# Mutating a Nanobody Against Endoribonuclease YbeY

The target is the bacterial endoribonuclease YbeY.

Target sequence: MVSTPVLRKKTEQILNALGCNHHEISIVIMDDLQIKELNHSFRGIDRPTNVLSFPMQEGEFSDITPGLLGDVVISAQTAAREAQEAGITLDERMSQLLIHGILHLVGFDHETSKADADDMETKSCELLRLVEPNPDLAAF

Starting nanobody, numbered sequentially along the chain: EVQLVESGGGLVQAGESLRLSCAASGSGYPIIAMGWYRQPPGKQREGVAAINLLGTTQYAESVKGRFAISKANAKNTVYLQMNSLRPEDTAVYYCKVANREGNYWGQGTQVTVSS

Every outcome and contact below is a structure prediction model's opinion of the interface; nothing here was measured in a laboratory.

## Trial 1: M34L

The first candidate carried one mutation in CDR1, M34L. In the starting nanobody, which served as the first working design, M34 only grazed the target's F61. The candidate was about as likely to bind as before, by the model, and the working design stayed unchanged. L34 grazed F61 in the same way, while A98 in CDR3 lost its contact with the target's E60. Leucine and methionine are both hydrophobic and similar in size, which probably explains the small effect.

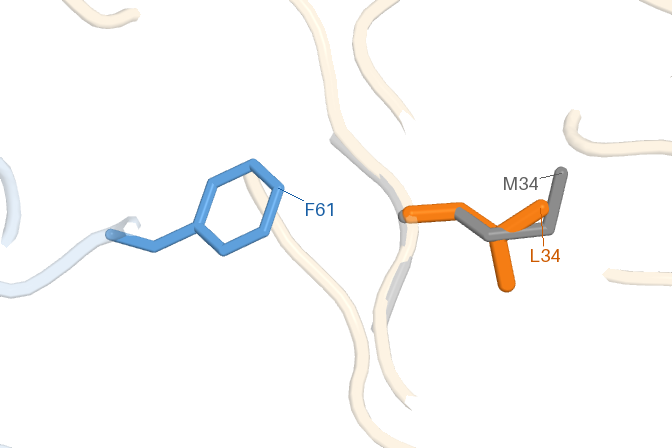
Close-up of M34L beside the target's F61, with the old side chain in gray, the new one in orange and the target in blue. Only one of the repeated predictions is pictured each time, with dashes for its possible hydrogen bonds; the description keeps to bonds found in a majority of the models.

## Trial 2: I32M, M34I and N103H

This candidate changed two CDR1 residues, I32M and M34I, and one in CDR3, N103H. In the working design I32 lay against the target's F42, M34 grazed F61, and N103 touched E60. The model again saw no real change in the likelihood of binding, so the mutations were not kept. M32 still met F42 and I34 still grazed F61. H103 added a hydrogen bond to E60, K96 formed a salt bridge with E60, and A98 reached F61. The contacts don't explain why these additions brought no predicted gain.

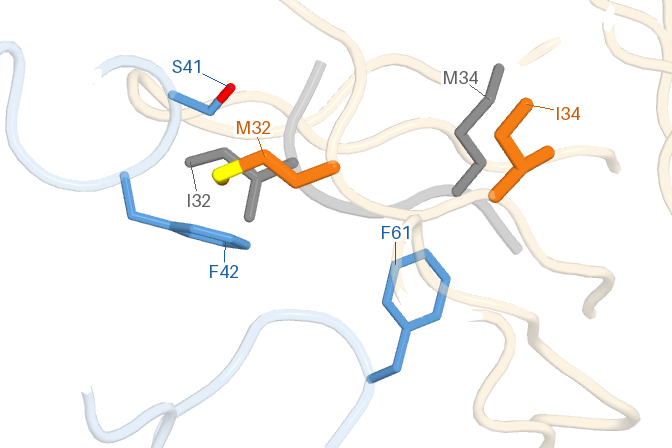
Close-up of I32M and M34I near the target's S41, F42 and F61.

## Trial 3: I32L and L54M

Here I32L in CDR1 was paired with L54M in CDR2. I32 rested on the target's F42, while L54 sat among L38, F54, D71 and V73. The candidate was less likely to bind, by the model, and the working design was retained. The model could not place this complex with confidence, so the new contacts cannot be read. All four side chains involved are hydrophobic, and nothing available shows which mutation mattered.

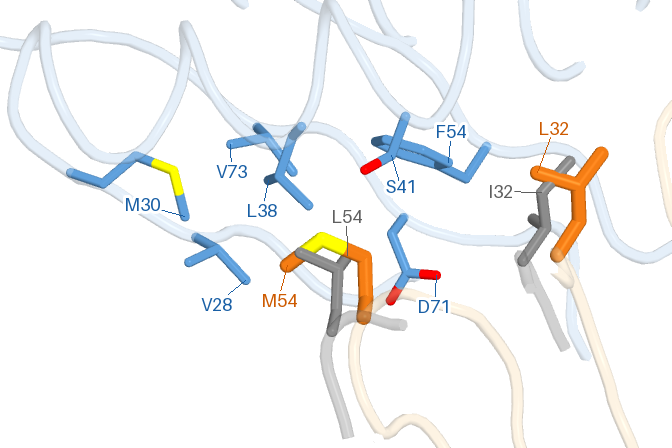
Close-up of I32L and L54M, with the target's V28, M30, L38, S41, F42's neighbor F54, D71 and V73 drawn.

## Trial 4: I32L and Y59N

I32L appeared again, this time with Y59N in CDR2. I32 lay against the target's F42, and Y59 grazed I64 and T65. The candidate was predicted neither to stabilize nor to destabilize the complex noticeably, and the working design carried on as it was. L32 kept the contact with F42, and N59 still grazed I64 and T65. N103 gained a hydrogen bond to E60 while A98 lost its contact there. Leucine likely served at position 32 because it is as hydrophobic as isoleucine and of similar size.

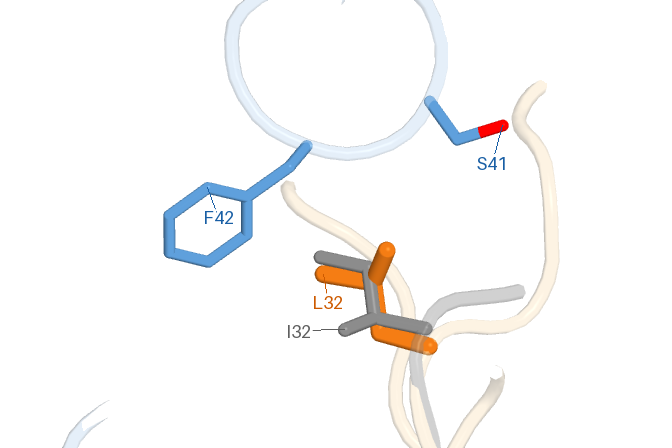
Close-up of I32L near the target's S41 and F42.

## Trial 5: A50S, L53Q and A98L

Two CDR2 mutations, A50S and L53Q, were combined with A98L in CDR3. In the working design A50 touched the target's F61, L53 lay against L38 and F54, and A98 touched E60. The combination was predicted to destabilize the complex, so none of it was carried forward. No trustworthy placement emerged from which to read new contacts. Putting polar glutamine where leucine had met two hydrophobic residues may have been costly, but the three mutations cannot be separated.

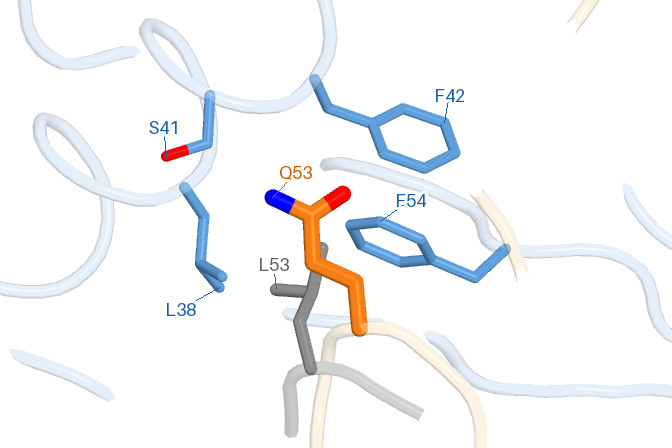
Close-up of L53Q near the target's L38, S41, F42 and F54.

## Trial 6: N52S, L53S and L54I

Three neighbors in CDR2 changed together: N52S, L53S and L54I. N52 touched the target's M56 and hydrogen-bonded to D71, L53 met L38 and F54, and L54 lay against L38, F54, D71 and V73. By the model, this candidate was less likely to bind, and the working design remained in place. Its pose was again too uncertain to give contacts. Serine at position 53 is smaller and more polar than leucine, a plausible handicap beside L38 and F54, though the blame cannot be assigned to one mutation.

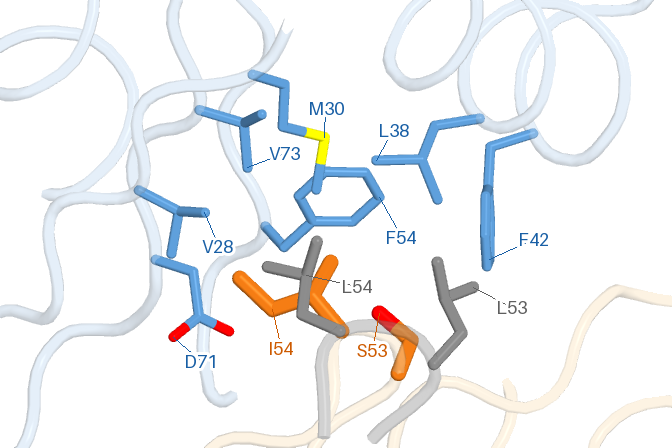
Close-up of L53S and L54I near the target's V28, M30, L38, F42, F54, D71 and V73.

## Trial 7: M34W

A single CDR1 mutation, M34W, put a large aromatic side chain where M34 had grazed the target's F61. The model judged the candidate about as likely to bind as the working design, which was left alone. W34 also did no more than graze F61. The position has so little contact with the target that even a big change in size probably matters little there.

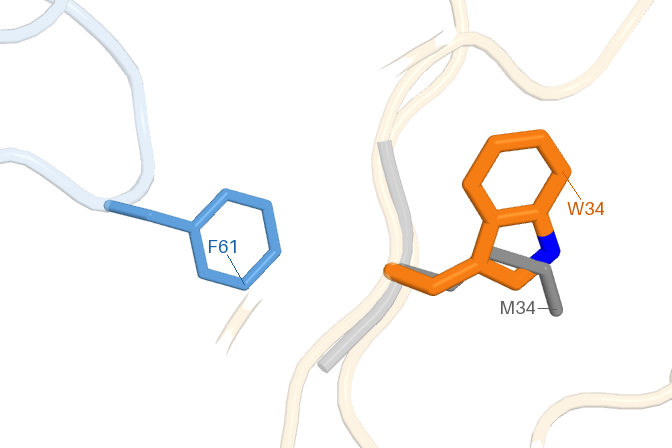
Close-up of M34W beside the target's F61.

## Trial 8: L53F

L53F was tried alone in CDR2, where L53 lay against the target's L38 and F54. The candidate was more likely to bind, by the model, and it became the new working design. F53 met S41, F42 and F54, and N52 gained a hydrogen bond to the backbone of F54. Some contacts went: P30 with S41, Q58 with I64, and A98 with E60. A larger, aromatic side chain is well suited to lie against F42 and F54, which may account for the gain.

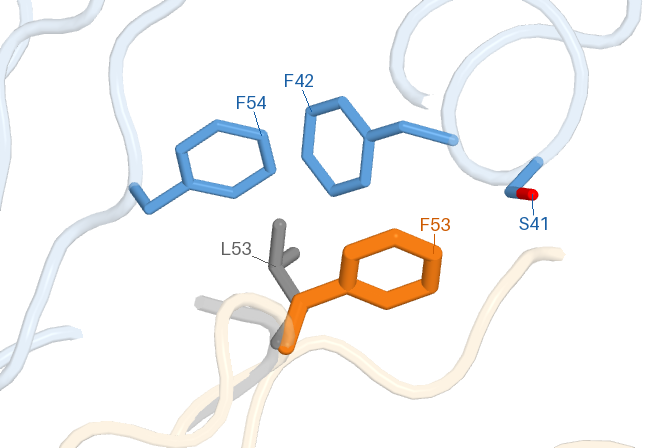
Close-up of L53F near the target's S41, F42 and F54, with the old binder laid onto the new pose.

## Trial 9: I32Y, A33G and L54V

Starting from the F53 design, this candidate combined I32Y and A33G in CDR1 with L54V in CDR2. I32 now touched the target's E58, A33 touched F61, and L54 met L38, F54 and D71. The trio was predicted to stabilize the complex, and all three mutations entered the working design. Y32 lay against F42 and E60, G33 only grazed F61, and V54 met V28, M30, L38 and D71. T56 gained contact with S26, including a hydrogen bond, and F53 reached L38 but left S41. N52 lost its contact with M56 and its bond to the F54 backbone. Valine's hydrophobic contacts with V28 and M30 may have helped, but the trial does not isolate them.

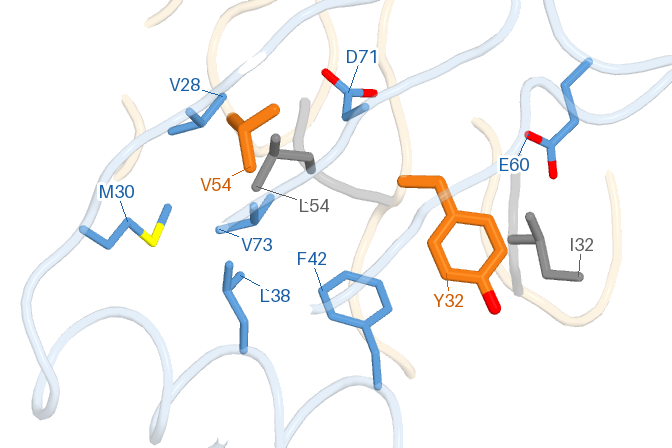
Close-up of I32Y and L54V near the target's V28, M30, L38, F42, E60, D71 and V73.

## Trial 10: G28S, T57I and N99D

G28S in CDR1, T57I in CDR2 and N99D in CDR3 were tried together. Neither G28 nor T57 had a steady contact with the target, and N99 only grazed E60. The candidate came out about as likely to bind, by the model, and the working design was kept. S28 and I57 still made no steady contact, and D99 lost even the light touch on E60. With so little contact at stake, a small effect is unsurprising.

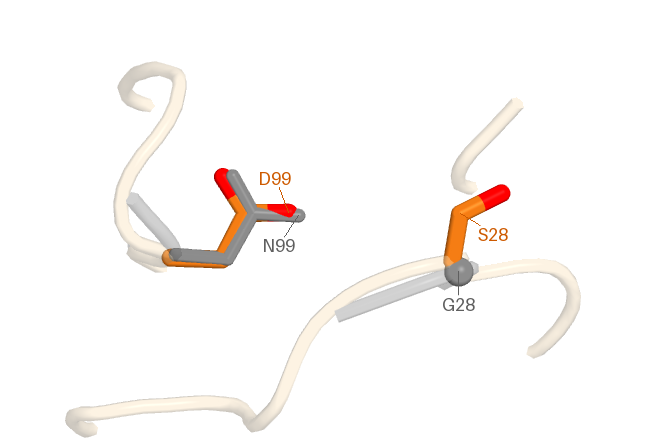
Close-up of G28S and N99D, with no target residue near enough to be drawn.

## Trial 11: R100K

R100K exchanged one positively charged CDR3 residue for another. R100 had no steady contact with the target. The mutation was predicted to leave the stability of the complex about where it was, and it was not adopted. K100 made no steady contact either. Kept charge and distance from the target both fit that result.

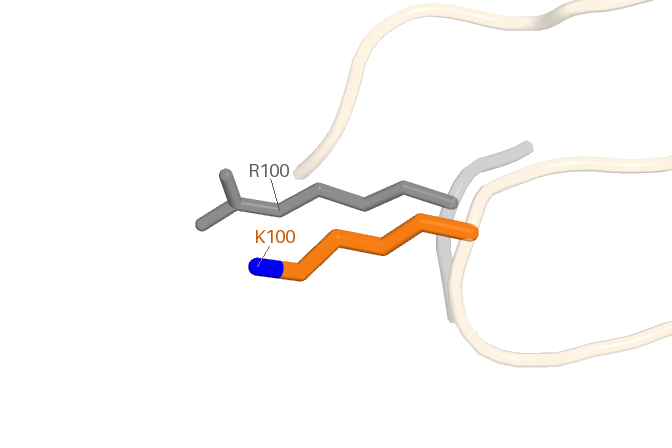
Close-up of R100K, with no target residue near enough to be drawn.

## Trial 12: G35A, V54T and Y59F

This candidate joined G35A in CDR1 to V54T and Y59F in CDR2. G35 grazed the target's F61, V54 lay against V28, M30, L38 and D71, and Y59 grazed I64 and T65. It was less likely to bind, by the model, so the working design did not change. The binder settled in a different pose: A35 grazed M56, while T54 and F59 had no steady contact. Threonine is more polar than valine and so may suit the hydrophobic residues around position 54 less well, but the other two mutations could also have contributed.

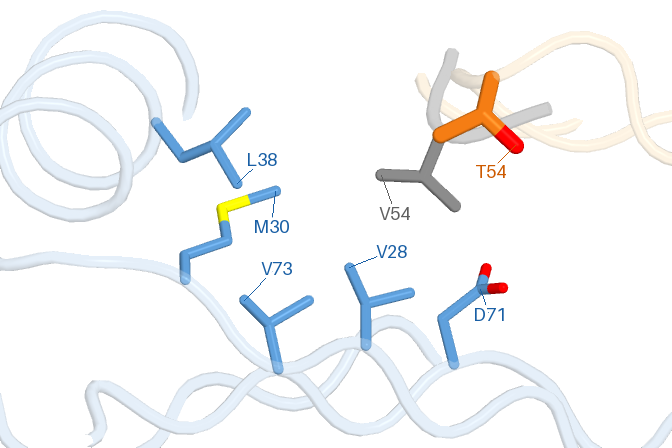
Close-up of V54T near the target's V28, M30, L38, D71 and V73.

## Trial 13: Y32I and T57L

Y32I returned CDR1 position 32 to its original residue, and T57L altered CDR2. Y32 lay against the target's F42 and E60, while T57 had no steady contact. The pair was predicted to stabilize the complex, and both mutations joined the working design. Yet I32 touched only E60, L57 made no steady contact, and Q58 lost its hydrogen bond to the backbone of T65. The contacts do not explain the gain, nor do they show which mutation produced it.

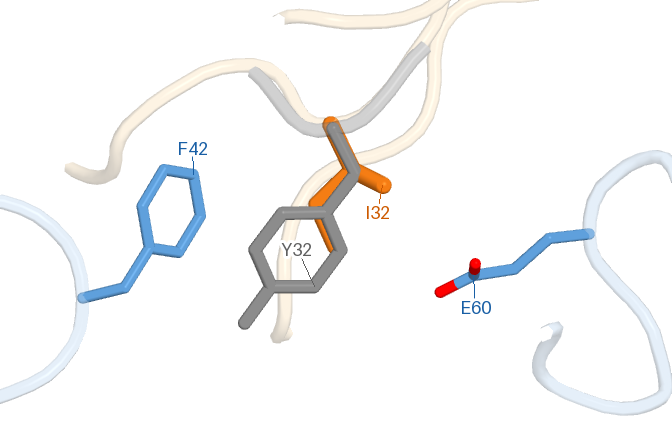
Close-up of Y32I near the target's F42 and E60.

## Trial 14: I32R, M34S and N103S

Two CDR1 mutations, I32R and M34S, came with N103S in CDR3. I32 touched the target's E60, M34 grazed F61, and N103 hydrogen-bonded to the backbone of G59. The model considered the candidate less likely to bind, and the working design stood. R32 lay against F42 instead of E60, S34 grazed F61, and S103 merely grazed E60. P30 also lost its contact with F42. The missing hydrogen bond to G59 may have contributed, though the mutations were not tested separately here.

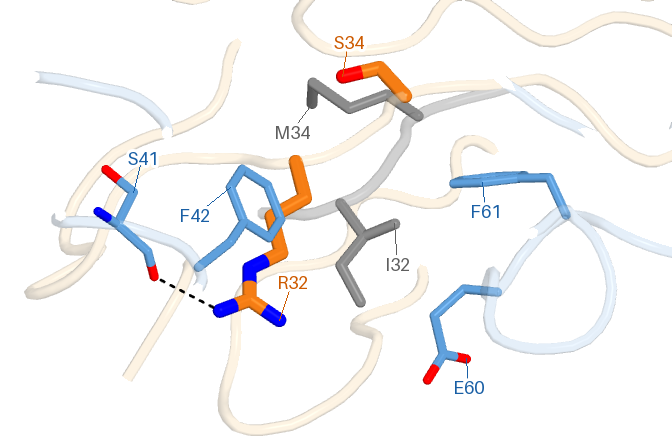
Close-up of I32R and M34S near the target's S41, F42, E60 and F61.

## Trial 15: V54A, T56V and Y59R

All three mutations lay in CDR2: V54A, T56V and Y59R. V54 met the target's V28, M30, L38 and D71; T56 touched S26 and hydrogen-bonded to S26 and D71; Y59 grazed I64 and T65. The candidate was predicted to destabilize the complex, and the working design was retained. A54 only grazed V28 and M30, V56 kept contact with S26 but lost both hydrogen bonds, and R59 grazed I64 alone. Valine's side chain cannot form hydrogen bonds, so T56V is one likely source of the loss among three.

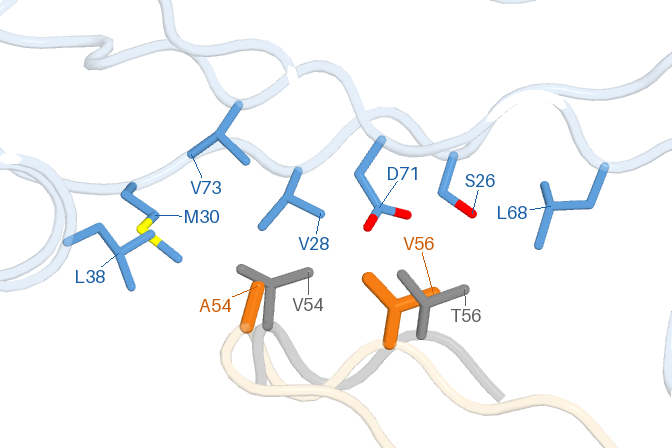
Close-up of V54A and T56V near the target's S26, V28, M30, L38, L68, D71 and V73.

## Trial 16: N103S

N103S was now tested alone in CDR3, where N103 hydrogen-bonded to the backbone of the target's G59. By the model, the candidate was less likely to bind, and the mutation was not carried forward. S103 instead touched and hydrogen-bonded to E60. K96 gained a salt bridge with E60, A98 touched E60, and I32 moved from E60 to F42. P30 lost F42, and Y37 lost its hydrogen bond to the backbone of E60. The lost backbone hydrogen bonds may have outweighed the new contacts with E60.

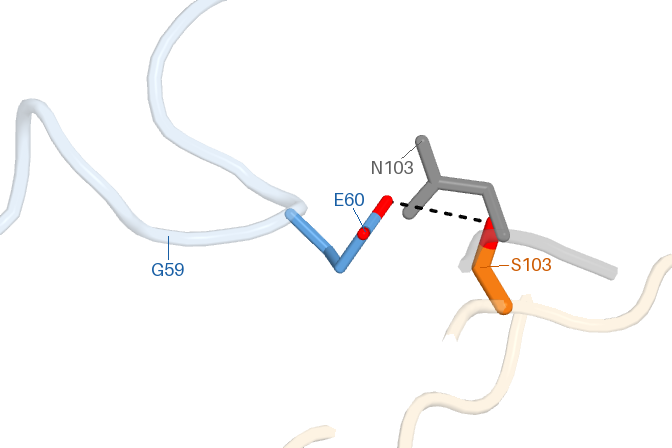
Close-up of N103S near the target's G59 and E60.

## Trial 17: F53L, L57T and N103Q

F53L and L57T in CDR2 both restored starting residues, and N103Q altered CDR3. F53 lay against the target's L38, F42 and F54, L57 had no steady contact, and N103 hydrogen-bonded to the backbone of G59. The combination was predicted to destabilize the complex strongly, and the working design was kept. L53 met L38, S41, F42 and F54, T57 grazed L68, and Q103 touched E60 without the bond to G59. N52 gained M56, and V54 exchanged V28 for F54 and V73; P30 lost F42 and I32 lost E60. Losing the G59 bond may be part of the reason, but the contacts do not account for so large a drop.

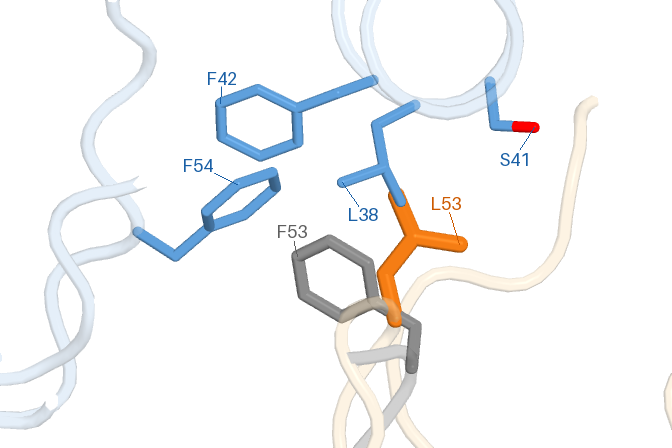
Close-up of F53L near the target's L38, S41, F42 and F54.

## Trial 18: K96F

K96F replaced a charged CDR3 residue with an aromatic one. K96 touched the target's E60 and F61 and hydrogen-bonded to the backbones of G59 and E60. The candidate was far less likely to bind, by the model, and the working design stayed as it was. F96 still touched E60 and F61, but its hydrogen bonds were gone, as were N103's bond to G59 and I32's contact with E60. Phenylalanine has neither the positive charge nor the hydrogen-bonding ability of lysine, a likely reason for the large loss beside acidic E60.

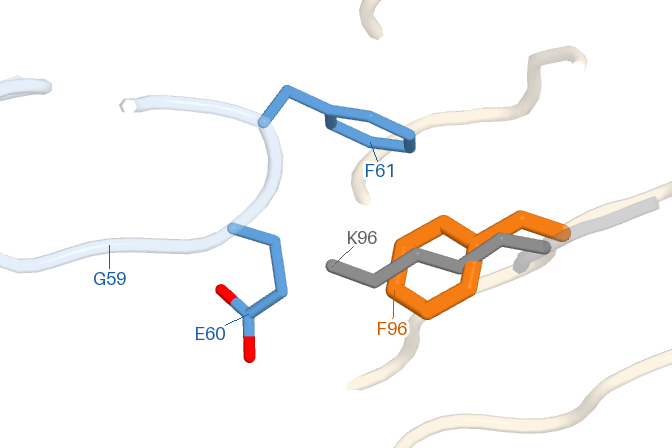
Close-up of K96F near the target's G59, E60 and F61.

## The final design

The best design overall is the one reached with Y32I and T57L. It differs from the start by A33G, L53F, L54V and T57L, and is far more likely to bind than the starting nanobody, by the model.

Final sequence: EVQLVESGGGLVQAGESLRLSCAASGSGYPIIGMGWYRQPPGKQREGVAAINFVGTLQYAESVKGRFAISKANAKNTVYLQMNSLRPEDTAVYYCKVANREGNYWGQGTQVTVSS

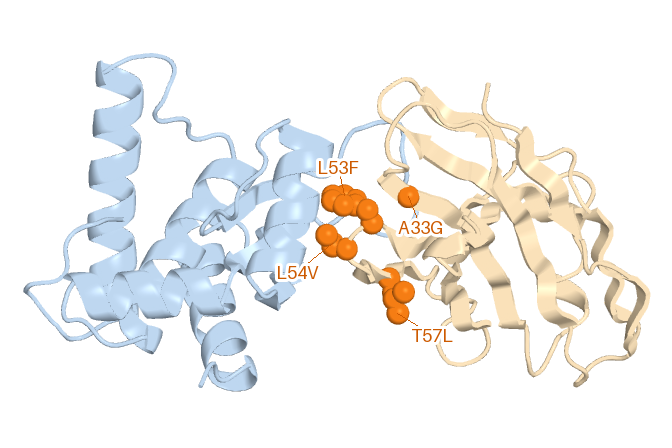
The whole final complex, with the target in pale blue, the binder in pale orange and the side chains that differ from the start as orange spheres.

## What this target wants from a binder

The predictions favor a hydrophobic CDR2 tip against the target's L38, F42 and F54. Phenylalanine at position 53 has the clearest support, since L53F was tested alone; glutamine and serine there appeared only in losing combinations. At position 54, valine facing V28, M30 and L38 belongs to the best design. Methionine, isoleucine, threonine and alanine all occurred in weaker candidates, but always with other mutations, so the preference is suggestive. Threonine at 56, with predicted hydrogen bonds to S26 and D71, also seems worth keeping.

Around G59, E60 and F61, the predictions favor side chains that can hydrogen-bond to the target's backbone. K96 is the firmest case, because K96F alone brought a large predicted loss. N103 is next: N103S alone was unfavorable in the later design, although N103H was tolerated within a combination in the starting one. Y37, in the framework, also hydrogen-bonds to E60's backbone and to D63, but it was never varied.

Position 32 accepted several hydrophobic residues, and arginine there was seen only in a losing trio. Position 34 tolerated leucine and tryptophan alone. Mutations at 28, 99 and 100, with little or no contact, changed little. The predictions therefore advise against giving up the polar contacts of K96 and N103, or placing small or polar side chains at 53 and 54.